Target, a PH domain-containing protein (possibly just one domain of it): MLREKELNIKPRIYKVEYILNVDGLVDEREIYFEAESNSEAIHKWVRYFHLDPYVSFVCCTEVPIQWN

Starting binder, a 126-residue nanobody (VHH): EVQLVESGGGVVQPGGSLRLSCAASGFTISNYIMYWYRQAAGIERELIASIFENGDTFYVDSVKGRFTISRDNSENTMYLQMNSLRAEDTGLYYCAKLGVYDRNYDDYDEYDKNVWGQGTLVTVSS

Folding the sequences together gives this model.
């Protein structure tokens, strides 16, 4: 449980799933970004990977933050 | 079958404006995330602007306030309005479609690939 003043800002984490396809061998990969939206996380992913001809985007999902 | 064709590049003086067009065929532009990139001599291609299916837009800091990405869905065309051009904006400008791999849909893998145009040259010089 967070103290009250620590609850003002929570990091939002997005998982971007993508594949690496070399000669028909598909390798599934994932990477995580702190972002304020799905679109922002995809934008960050594109800056690293969009130019790589062997890489293809799959999806982007927000990762729930769990507090135990 | 799936193509992107850029046009509108040219030579302008610093402070000038250009509007680039990216005509798409073989797919509906509003169903995909679309991008503008540029490449100056001796530098790797850099992302400059994006437009998402829902209309969200993002810009890198060096073009914010000067460049505007937009699209006209009835013409299946994306645009980049470039104002207050500077010498460092000189380069080859590409539009691109983000391909989306669907691991549950094994038909049409070729339609899910990233697509790039050939580029249109912008030169900003006095």
């Amino acid at each position: 449980m967070l103290r009250e003043k620590e609850l003002n800002i929570k990091p939002r984490i997005y998982k971007v799933e993508y594949i690496l396809n070399v000669d028909g061998l598909v390798d599934e990969r994932e990477i995580y970004f702190e972002a304020e939206s799905n679109s922002e996380a995809i934008h960050k992913w594109v800056r690293y990977f969009h130019l790589d001809p062997y890489v293809s985007f799959v999806c982007c999902t927000e990762v729930p933050i769990q507090w135990n | 079958e799936v193509q992107l064709v850029e046009s509108g590049g040219g030579v302008v003086q610093p402070g000038g404006s250009l509007r680039l067009s990216c005509a798409a065929s073989g797919f509906t532009i509003s169903n995909y995330i679309m991008y503008w990139y540029r490449q100056a001599a001796g530098i790797e291609r850099e992302l400059i602007a994006s437009i998402f299916e829902n209309g969200d837009t993002f810009y890198v800091d060096s073009v914010k306030g000067r460049f505007t990405i937009s699209r006209d869905n009835s013409e299946n065309t994306m645009y980049l309005q470039m104002n207050s051009l500077r010498a460092e904006d000189t380069g080859l400008y590409y539009c691109a479609k983000l391909g989306v791999y669907d691991r549950n849909y094994d038909d049409y893998d070729e339609y899910d690939k990233n697509v790039w145009g050939q580029g249109t040259l912008v030169t900003v010089s006095s």

The site has a helical part and a strand part. The target helix carrying Ser39, Glu40, Ile42, His43, Val46 and Arg47, with the following loop at His50 and Leu51, meets the nanobody's CDR1, CDR2 and framework. Target strands carrying Glu17, Ile19, Phe57 and Val58 meet CDR3. Numbering is sequential along each chain and follows no antibody scheme.

Structures and outcomes here are all computed predictions, with no assay behind them. Each candidate is built on the best design so far, called the template, and compared with it. All changes are in the binder.

## Candidate 1: Phe58Trp

Phe58Trp in CDR2 leaves predicted binding about the same, and the starting design remains the template. Phenylalanine lies against target Ser39, Glu40 and His43. Tryptophan concentrates on His43 and hydrogen-bonds to it, while binder Ser50 loses its own bond to that histidine. Other contacts shift around target Arg47 and Leu51, and the gains and losses appear to cancel.

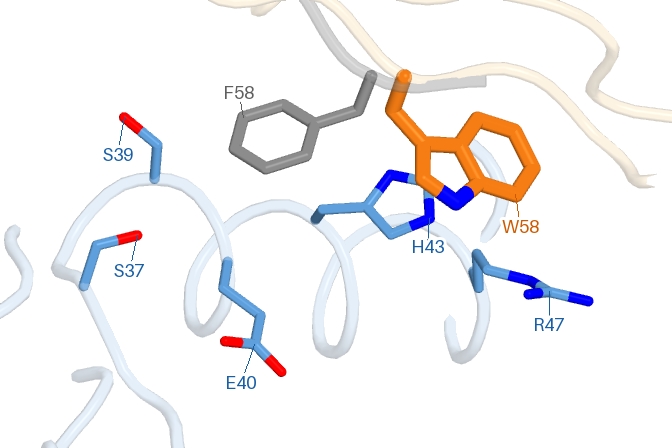
Phe58Trp, with the old side chain in gray, the new one in orange, and target Ser37, Ser39, Glu40, His43 and Arg47 in blue. Here and below, any dashes link polar atoms that lie close in one sampled model; a bond that most other predictions lack is treated as absent in the text.

## Candidate 2: Asn114Arg

Asn114Arg in CDR3 is predicted to diminish binding. The asparagine only grazes target His50 and Val55. The arginine variant cannot be placed reliably, so its contacts are unknown, but a long, charged side chain may be hard to fit beside this target loop.

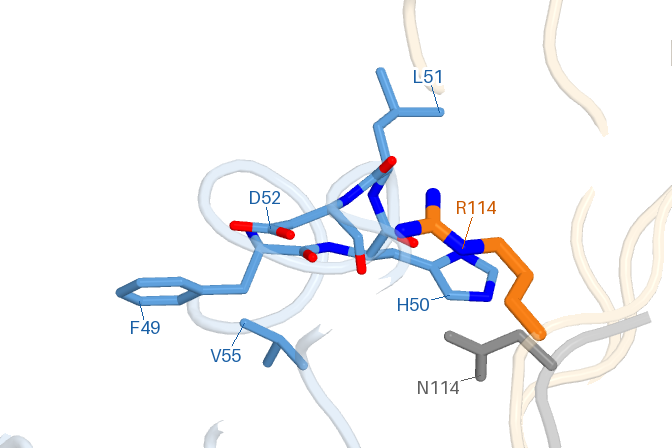
Asn114Arg, laid onto the template's pose, near target His50, Leu51, Asp52 and Val55.

## Candidate 3: Leu98Tyr and Tyr101Arg

With Leu98Tyr and Tyr101Arg, both in CDR3, the nanobody is expected to be a weaker binder. In the template, Leu98 rests on target Phe57, while Tyr101 covers target Ile19 and Val58 and pairs with the backbone of Phe57. No dependable pose emerges for the variant. Both changes bring more polar groups to a hydrophobic surface, and either could be responsible.

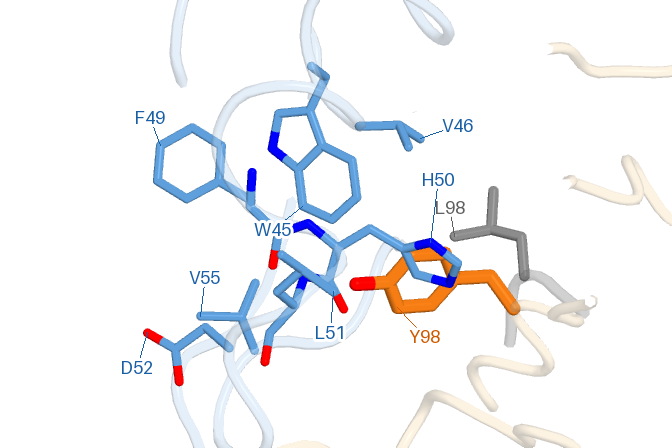
Leu98Tyr, superimposed on the template's pose, near target Trp45, Val46, His50 and Leu51.

## Candidate 4: Phe58Arg

Phe58Arg makes the modelled interface deteriorate sharply. Phenylalanine covers target Ser39, Glu40 and His43, whereas the arginine variant has no trustworthy placement. One might expect a salt bridge to Glu40, but a nearby acid does not guarantee one, and partly burying a charge can cost more than it returns.

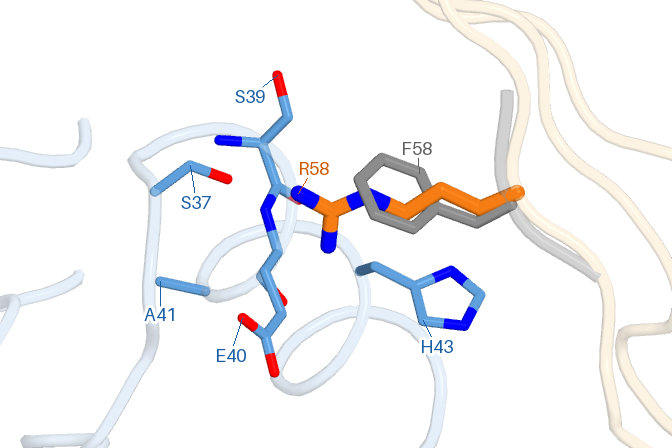
Phe58Arg, overlaid on the template's pose, beside target Ser39, Glu40 and His43.

## Candidate 5: Leu98Phe

Leu98Phe is predicted to diminish binding. Leucine touches target Phe57, and with phenylalanine in its place the binding arrangement becomes uncertain. Since the side chain stays hydrophobic, size or shape is the likelier problem: a flat, rigid ring may not fit where a branched aliphatic group does.

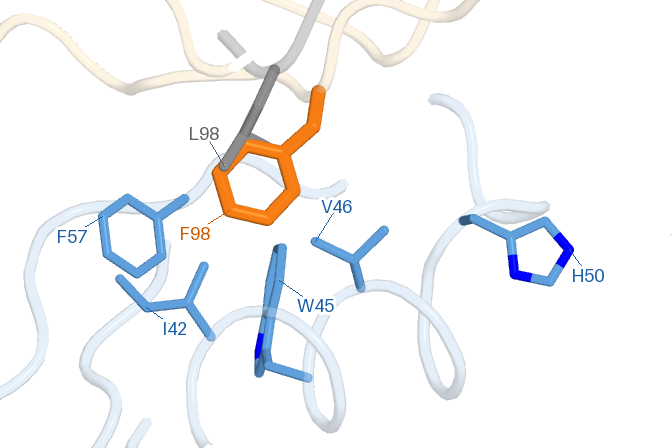
Leu98Phe with target Ile42, Trp45, Val46, His50 and Phe57.

## Candidate 6: Phe58Val and Asp112Ser

Combining Phe58Val in CDR2 with Asp112Ser in CDR3 leaves predicted binding essentially unchanged, so the template stays. The valine reaches target Ser39 and His43 but no longer Glu40. Ser112 makes a backbone hydrogen bond with target Ser56, where aspartate has no stable contact, and other CDR3 residues gain contacts along the strands. The changes could both be neutral, or they could offset each other.

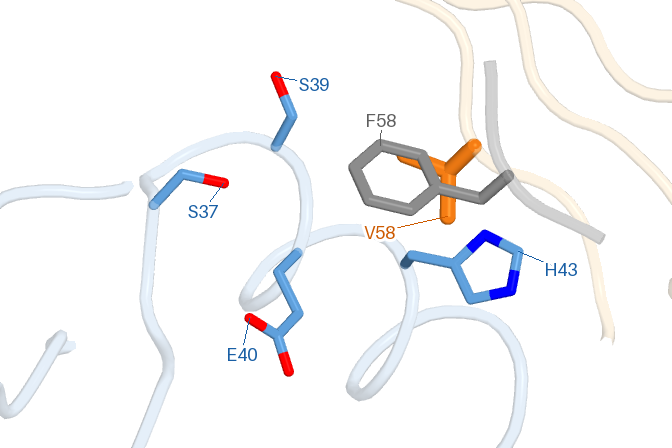
Phe58Val beside target Ser37, Ser39, Glu40 and His43.

## Candidate 7: Asp112Ser

Asp112Ser alone is predicted to boost binding, and this candidate becomes the template. The backbone hydrogen bond with target Ser56 appears again. Binder Gly99 pairs with the backbone of target Phe57, binder Tyr101 reaches target Val26, and binder Tyr108 settles on target Ile19, although binder Val100 leaves Phe57.

A small, neutral residue seems to let CDR3 sit more closely along the strand. The comparison also suggests that Phe58Val cancels this benefit in the previous candidate.

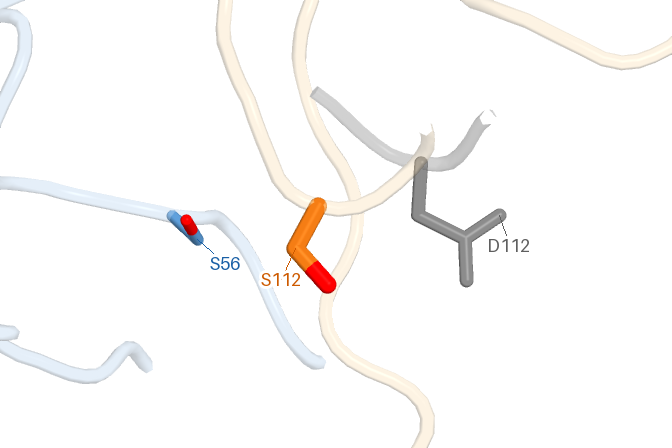
Asp112Ser next to target Ser56.

## Candidate 8: Leu98Trp

The modelled interface deteriorates with Leu98Trp. In the new template, leucine lies against target Trp45 and Phe57. Tryptophan keeps Trp45 and adds target Val46 and His50, but gives up Phe57. Gains elsewhere, including a salt bridge from binder Arg103 to target Glu28, do not compensate. As with phenylalanine, an aromatic ring seems to fit this space less well than leucine.

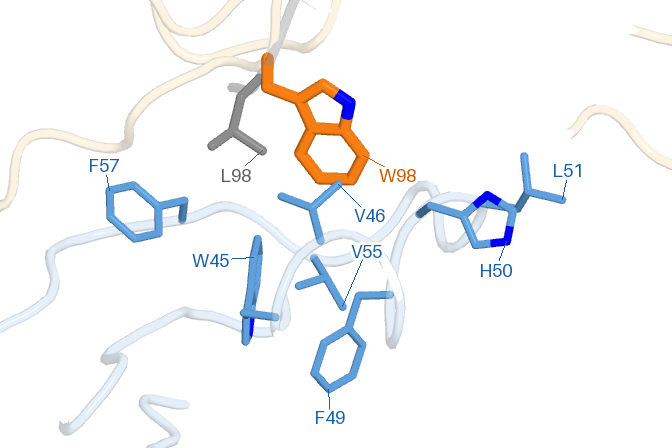
Leu98Trp among target Trp45, Val46, His50 and Phe57.

## Candidate 9: Gly99Ile

Gly99Ile in CDR3 is expected to give a weaker binder. Glycine hydrogen-bonds to target Phe57, backbone to backbone, while isoleucine hardly reaches it. Binder Tyr101 also loses target Val26, and binder Tyr108 loses target Ile19 and Asn21. Glycine probably permits a close approach or a backbone shape that a β-branched residue resists.

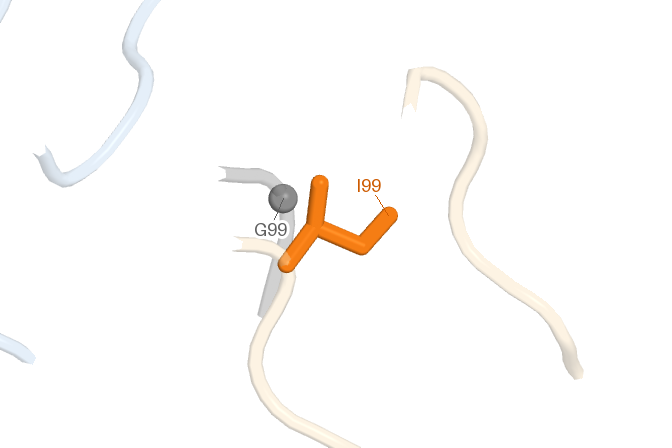
Gly99Ile, with no target residue near enough to be drawn.

## Candidate 10: Asn114Phe

Asn114Phe is predicted to diminish binding greatly. In this template, Asn114 touches target Leu51 and hydrogen-bonds to the target backbone at Leu51, Asp52 and Val55. A phenyl ring cannot make those bonds, and it finds no lasting contact. The disruption spreads through CDR3, with Tyr101, Arg103 and Tyr108 losing target Val26, Glu17 and Ile19, respectively. Position 114 may therefore anchor the loop.

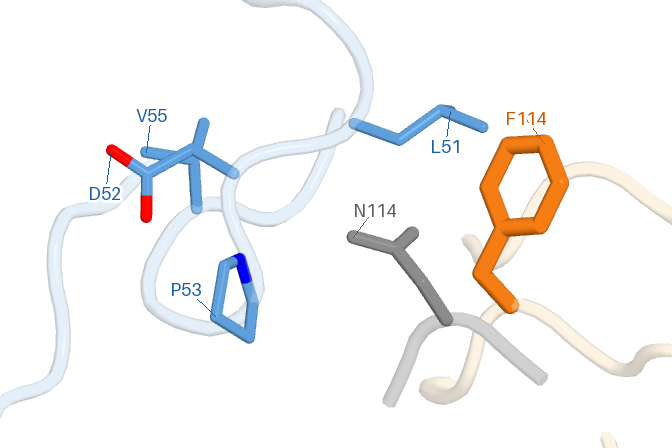
Asn114Phe near target Leu51, Asp52, Pro53 and Val55.

## Candidate 11: Arg103Ser

With Arg103Ser in CDR3, the modelled interface deteriorates. Arginine forms a salt bridge with target Glu17 and leans on target Val58. Serine only brushes Val58, and its lack of both charge and reach plausibly explains the loss.

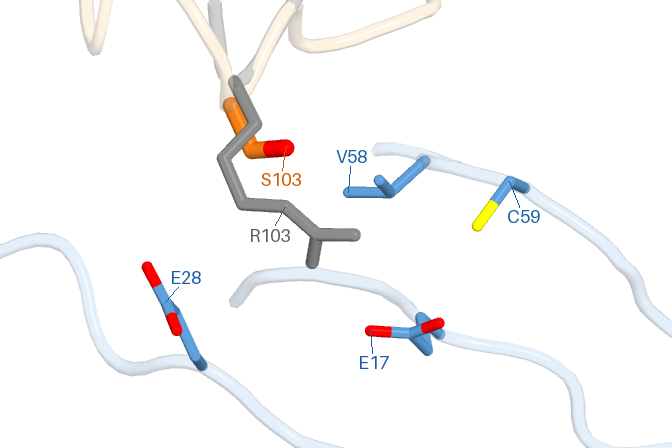
Arg103Ser with target Glu17, Glu28, Val58 and Cys59.

## Candidate 12: Asn114His

The Asn114His candidate is expected to be a stronger binder and takes over as the template. Histidine still touches target Leu51 and keeps the hydrogen bonds to the backbone of target Asp52 and Val55, though the bond to Leu51 goes. In CDR2, Phe52 gains contact with target His43, and Asp56 with target Ser39. The imidazole may suit this spot because it offers a packing surface, hydrogen-bonds as phenylalanine cannot, and is more compact than arginine.

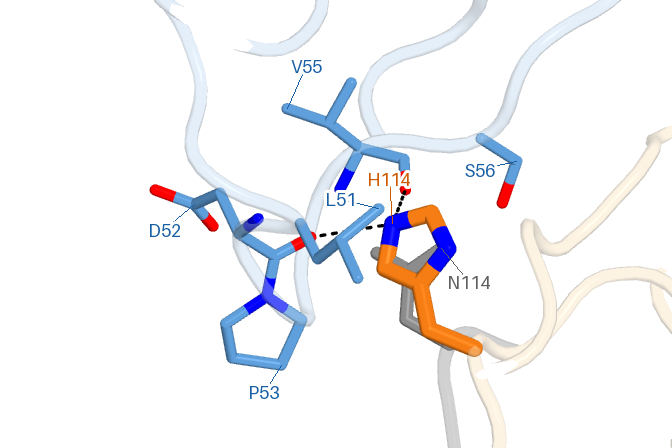
Asn114His beside target Leu51, Asp52, Pro53, Val55 and Ser56.

## Candidate 13: Phe58Gln

Predicted binding holds level with Phe58Gln, which is not carried forward. Glutamine covers target Ser39, Glu40 and His43 as phenylalanine does and adds a hydrogen bond to Ser39, while binder Phe52 slips off His43. Position 58 apparently does not need an aromatic ring if a neutral side chain spans the same surface.

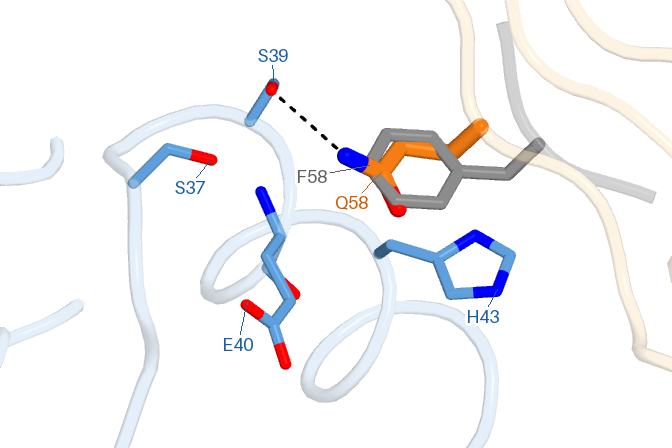
Phe58Gln against target Ser37, Ser39, Glu40 and His43.

## Candidate 14: Asp102Asn and Tyr111Asp

Together, Asp102Asn and Tyr111Asp in CDR3 improve the modelled interface, and both enter the template. Neither position has a persistent target contact before or after, so the contacts do not explain the gain. The pair moves a negative charge along the loop and removes an aromatic group, which might influence the loop's conformation. Neither change can be credited separately.

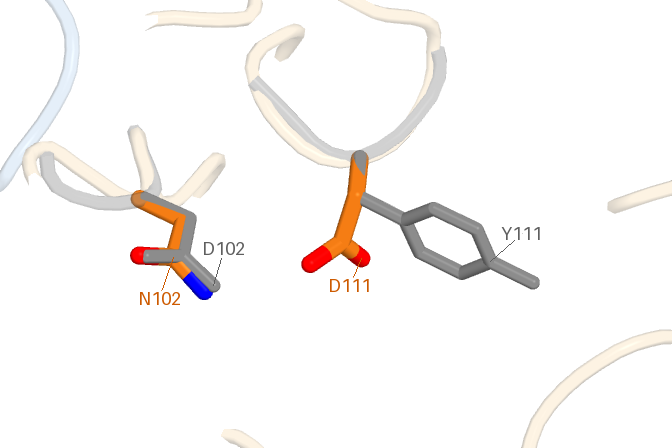
Asp102Asn and Tyr111Asp, with no target residue close enough to show.

## Candidate 15: Tyr59Ile and Ala96Met

Tyr59Ile in CDR2, paired with Ala96Met at the base of CDR3, is predicted to diminish binding. The original residues skim target His43 and Leu51, respectively, and neither replacement holds a contact. Target Leu51 gains binder Arg45 but loses binder Tyr35 and His114. The larger methionine might disturb that cluster, though the change at 59 could also be responsible.

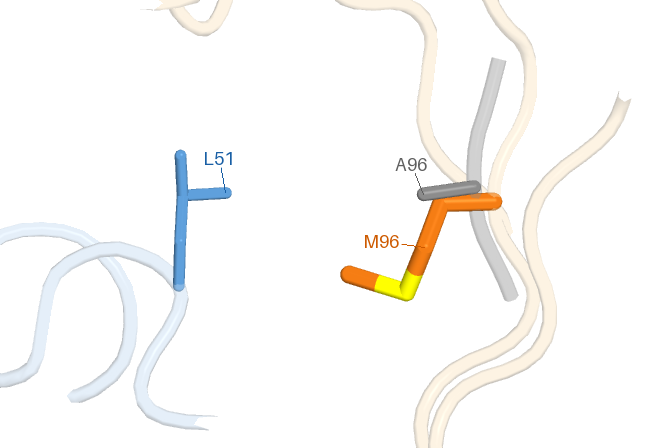
Ala96Met near target Leu51.

## Candidate 16: Phe58Lys

Phe58Lys is expected to make a much weaker binder. The ring that covers target Ser39, Glu40 and His43 is gone, and the variant cannot be positioned with confidence. Lysine and arginine both fare badly where tryptophan and glutamine are tolerated, which points to positive charge as the likely problem.

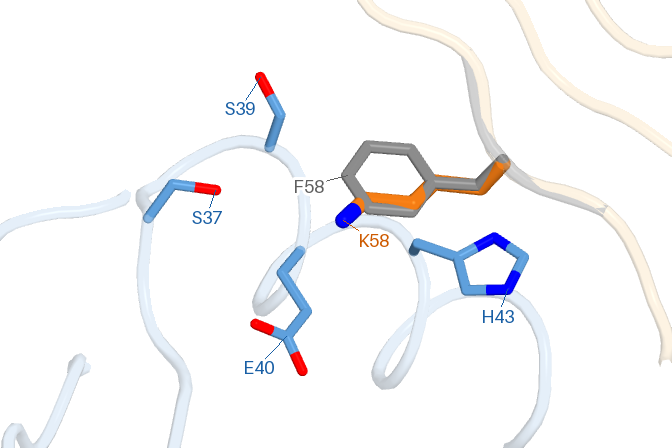
Phe58Lys, laid onto the template's pose, with target Ser37, Ser39, Glu40 and His43.

## Candidate 17: Ser112Asn

With Ser112Asn, the modelled interface deteriorates severely. The backbone hydrogen bond with target Ser56 survives, but binder Tyr101 loses target Val26, and binder Tyr108 loses target Ile19 and Asn21. That bond alone thus seems insufficient. Asparagine and aspartate are similar in size and both do worse than serine, suggesting that smallness matters here beyond the removal of charge.

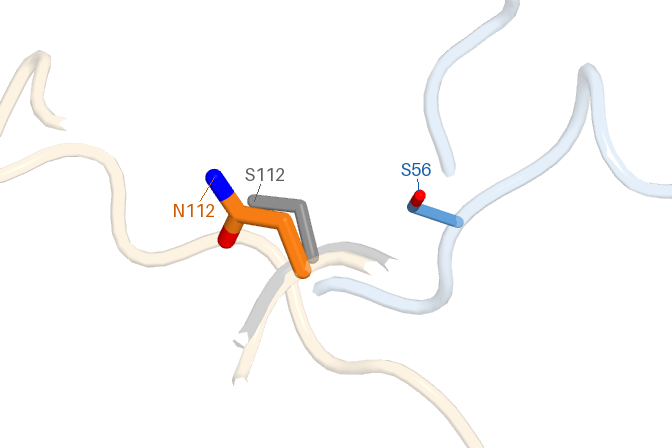
Ser112Asn next to target Ser56.

## Candidate 18: Tyr35Leu and Ser50Thr

Tyr35Leu in CDR1 plus Ser50Thr in CDR2 makes no appreciable difference to predicted binding, and the template stays. Leucine preserves the tyrosine's contacts with target Val46 and Leu51, and threonine preserves the hydrogen bond to target His43. Binder Leu47 and Leu98 gain some contact with the helix, to no clear benefit. Each replacement appears to retain the chemistry its position uses.

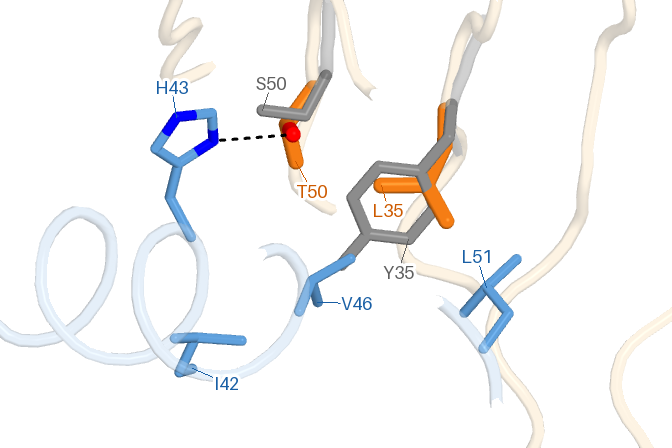
Tyr35Leu and Ser50Thr with target Ile42, His43, Val46 and Leu51.

## The final design and what the predictions favor

The best design is candidate 14, which carries Asp102Asn, Tyr111Asp, Asp112Ser and Asn114His. It is expected to be a far stronger binder than the starting nanobody, and its interface is modelled with confidence.

Final sequence: EVQLVESGGGVVQPGGSLRLSCAASGFTISNYIMYWYRQAAGIERELIASIFENGDTFYVDSVKGRFTISRDNSENTMYLQMNSLRAEDTGLYYCAKLGVYNRNYDDYDEDSKHVWGQGTLVTVSS

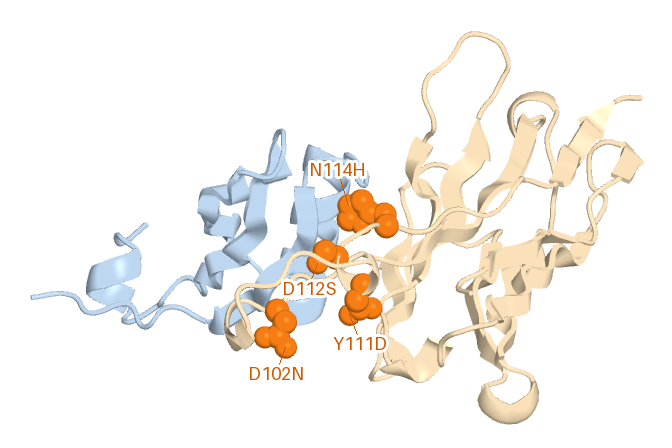
The final complex, with the target in pale blue, the binder in pale orange and the side chains that differ from the start as orange spheres.

Along the target strands, the predictions favor a CDR3 that lies close enough for backbone hydrogen bonds with target Ser56 and Phe57. That means glycine at binder position 99 and a small serine at 112, with Tyr101 and Tyr108 covering the patch around target Ile19 and Val26, and Arg103 reaching target Glu17. Binder Asn102 and Asp111 are favored as a pair, for reasons the contacts leave open.

Toward the helix and its following loop, the predictions favor leucine at 98 against target Trp45 and Phe57, and a compact hydrogen-bonding residue at 114, with histidine the best of those tried. Binder position 58 suits a neutral side chain large enough to lie along the helix, such as phenylalanine, tryptophan or glutamine. A hydrophobic surface at 35 and a hydroxyl at 50 seem to allow some latitude.

The changes to avoid, according to these predictions, are positive charge at 58, aromatic rings at 98, larger residues at 99 or 112, loss of the arginine at 103, and phenylalanine or arginine at 114.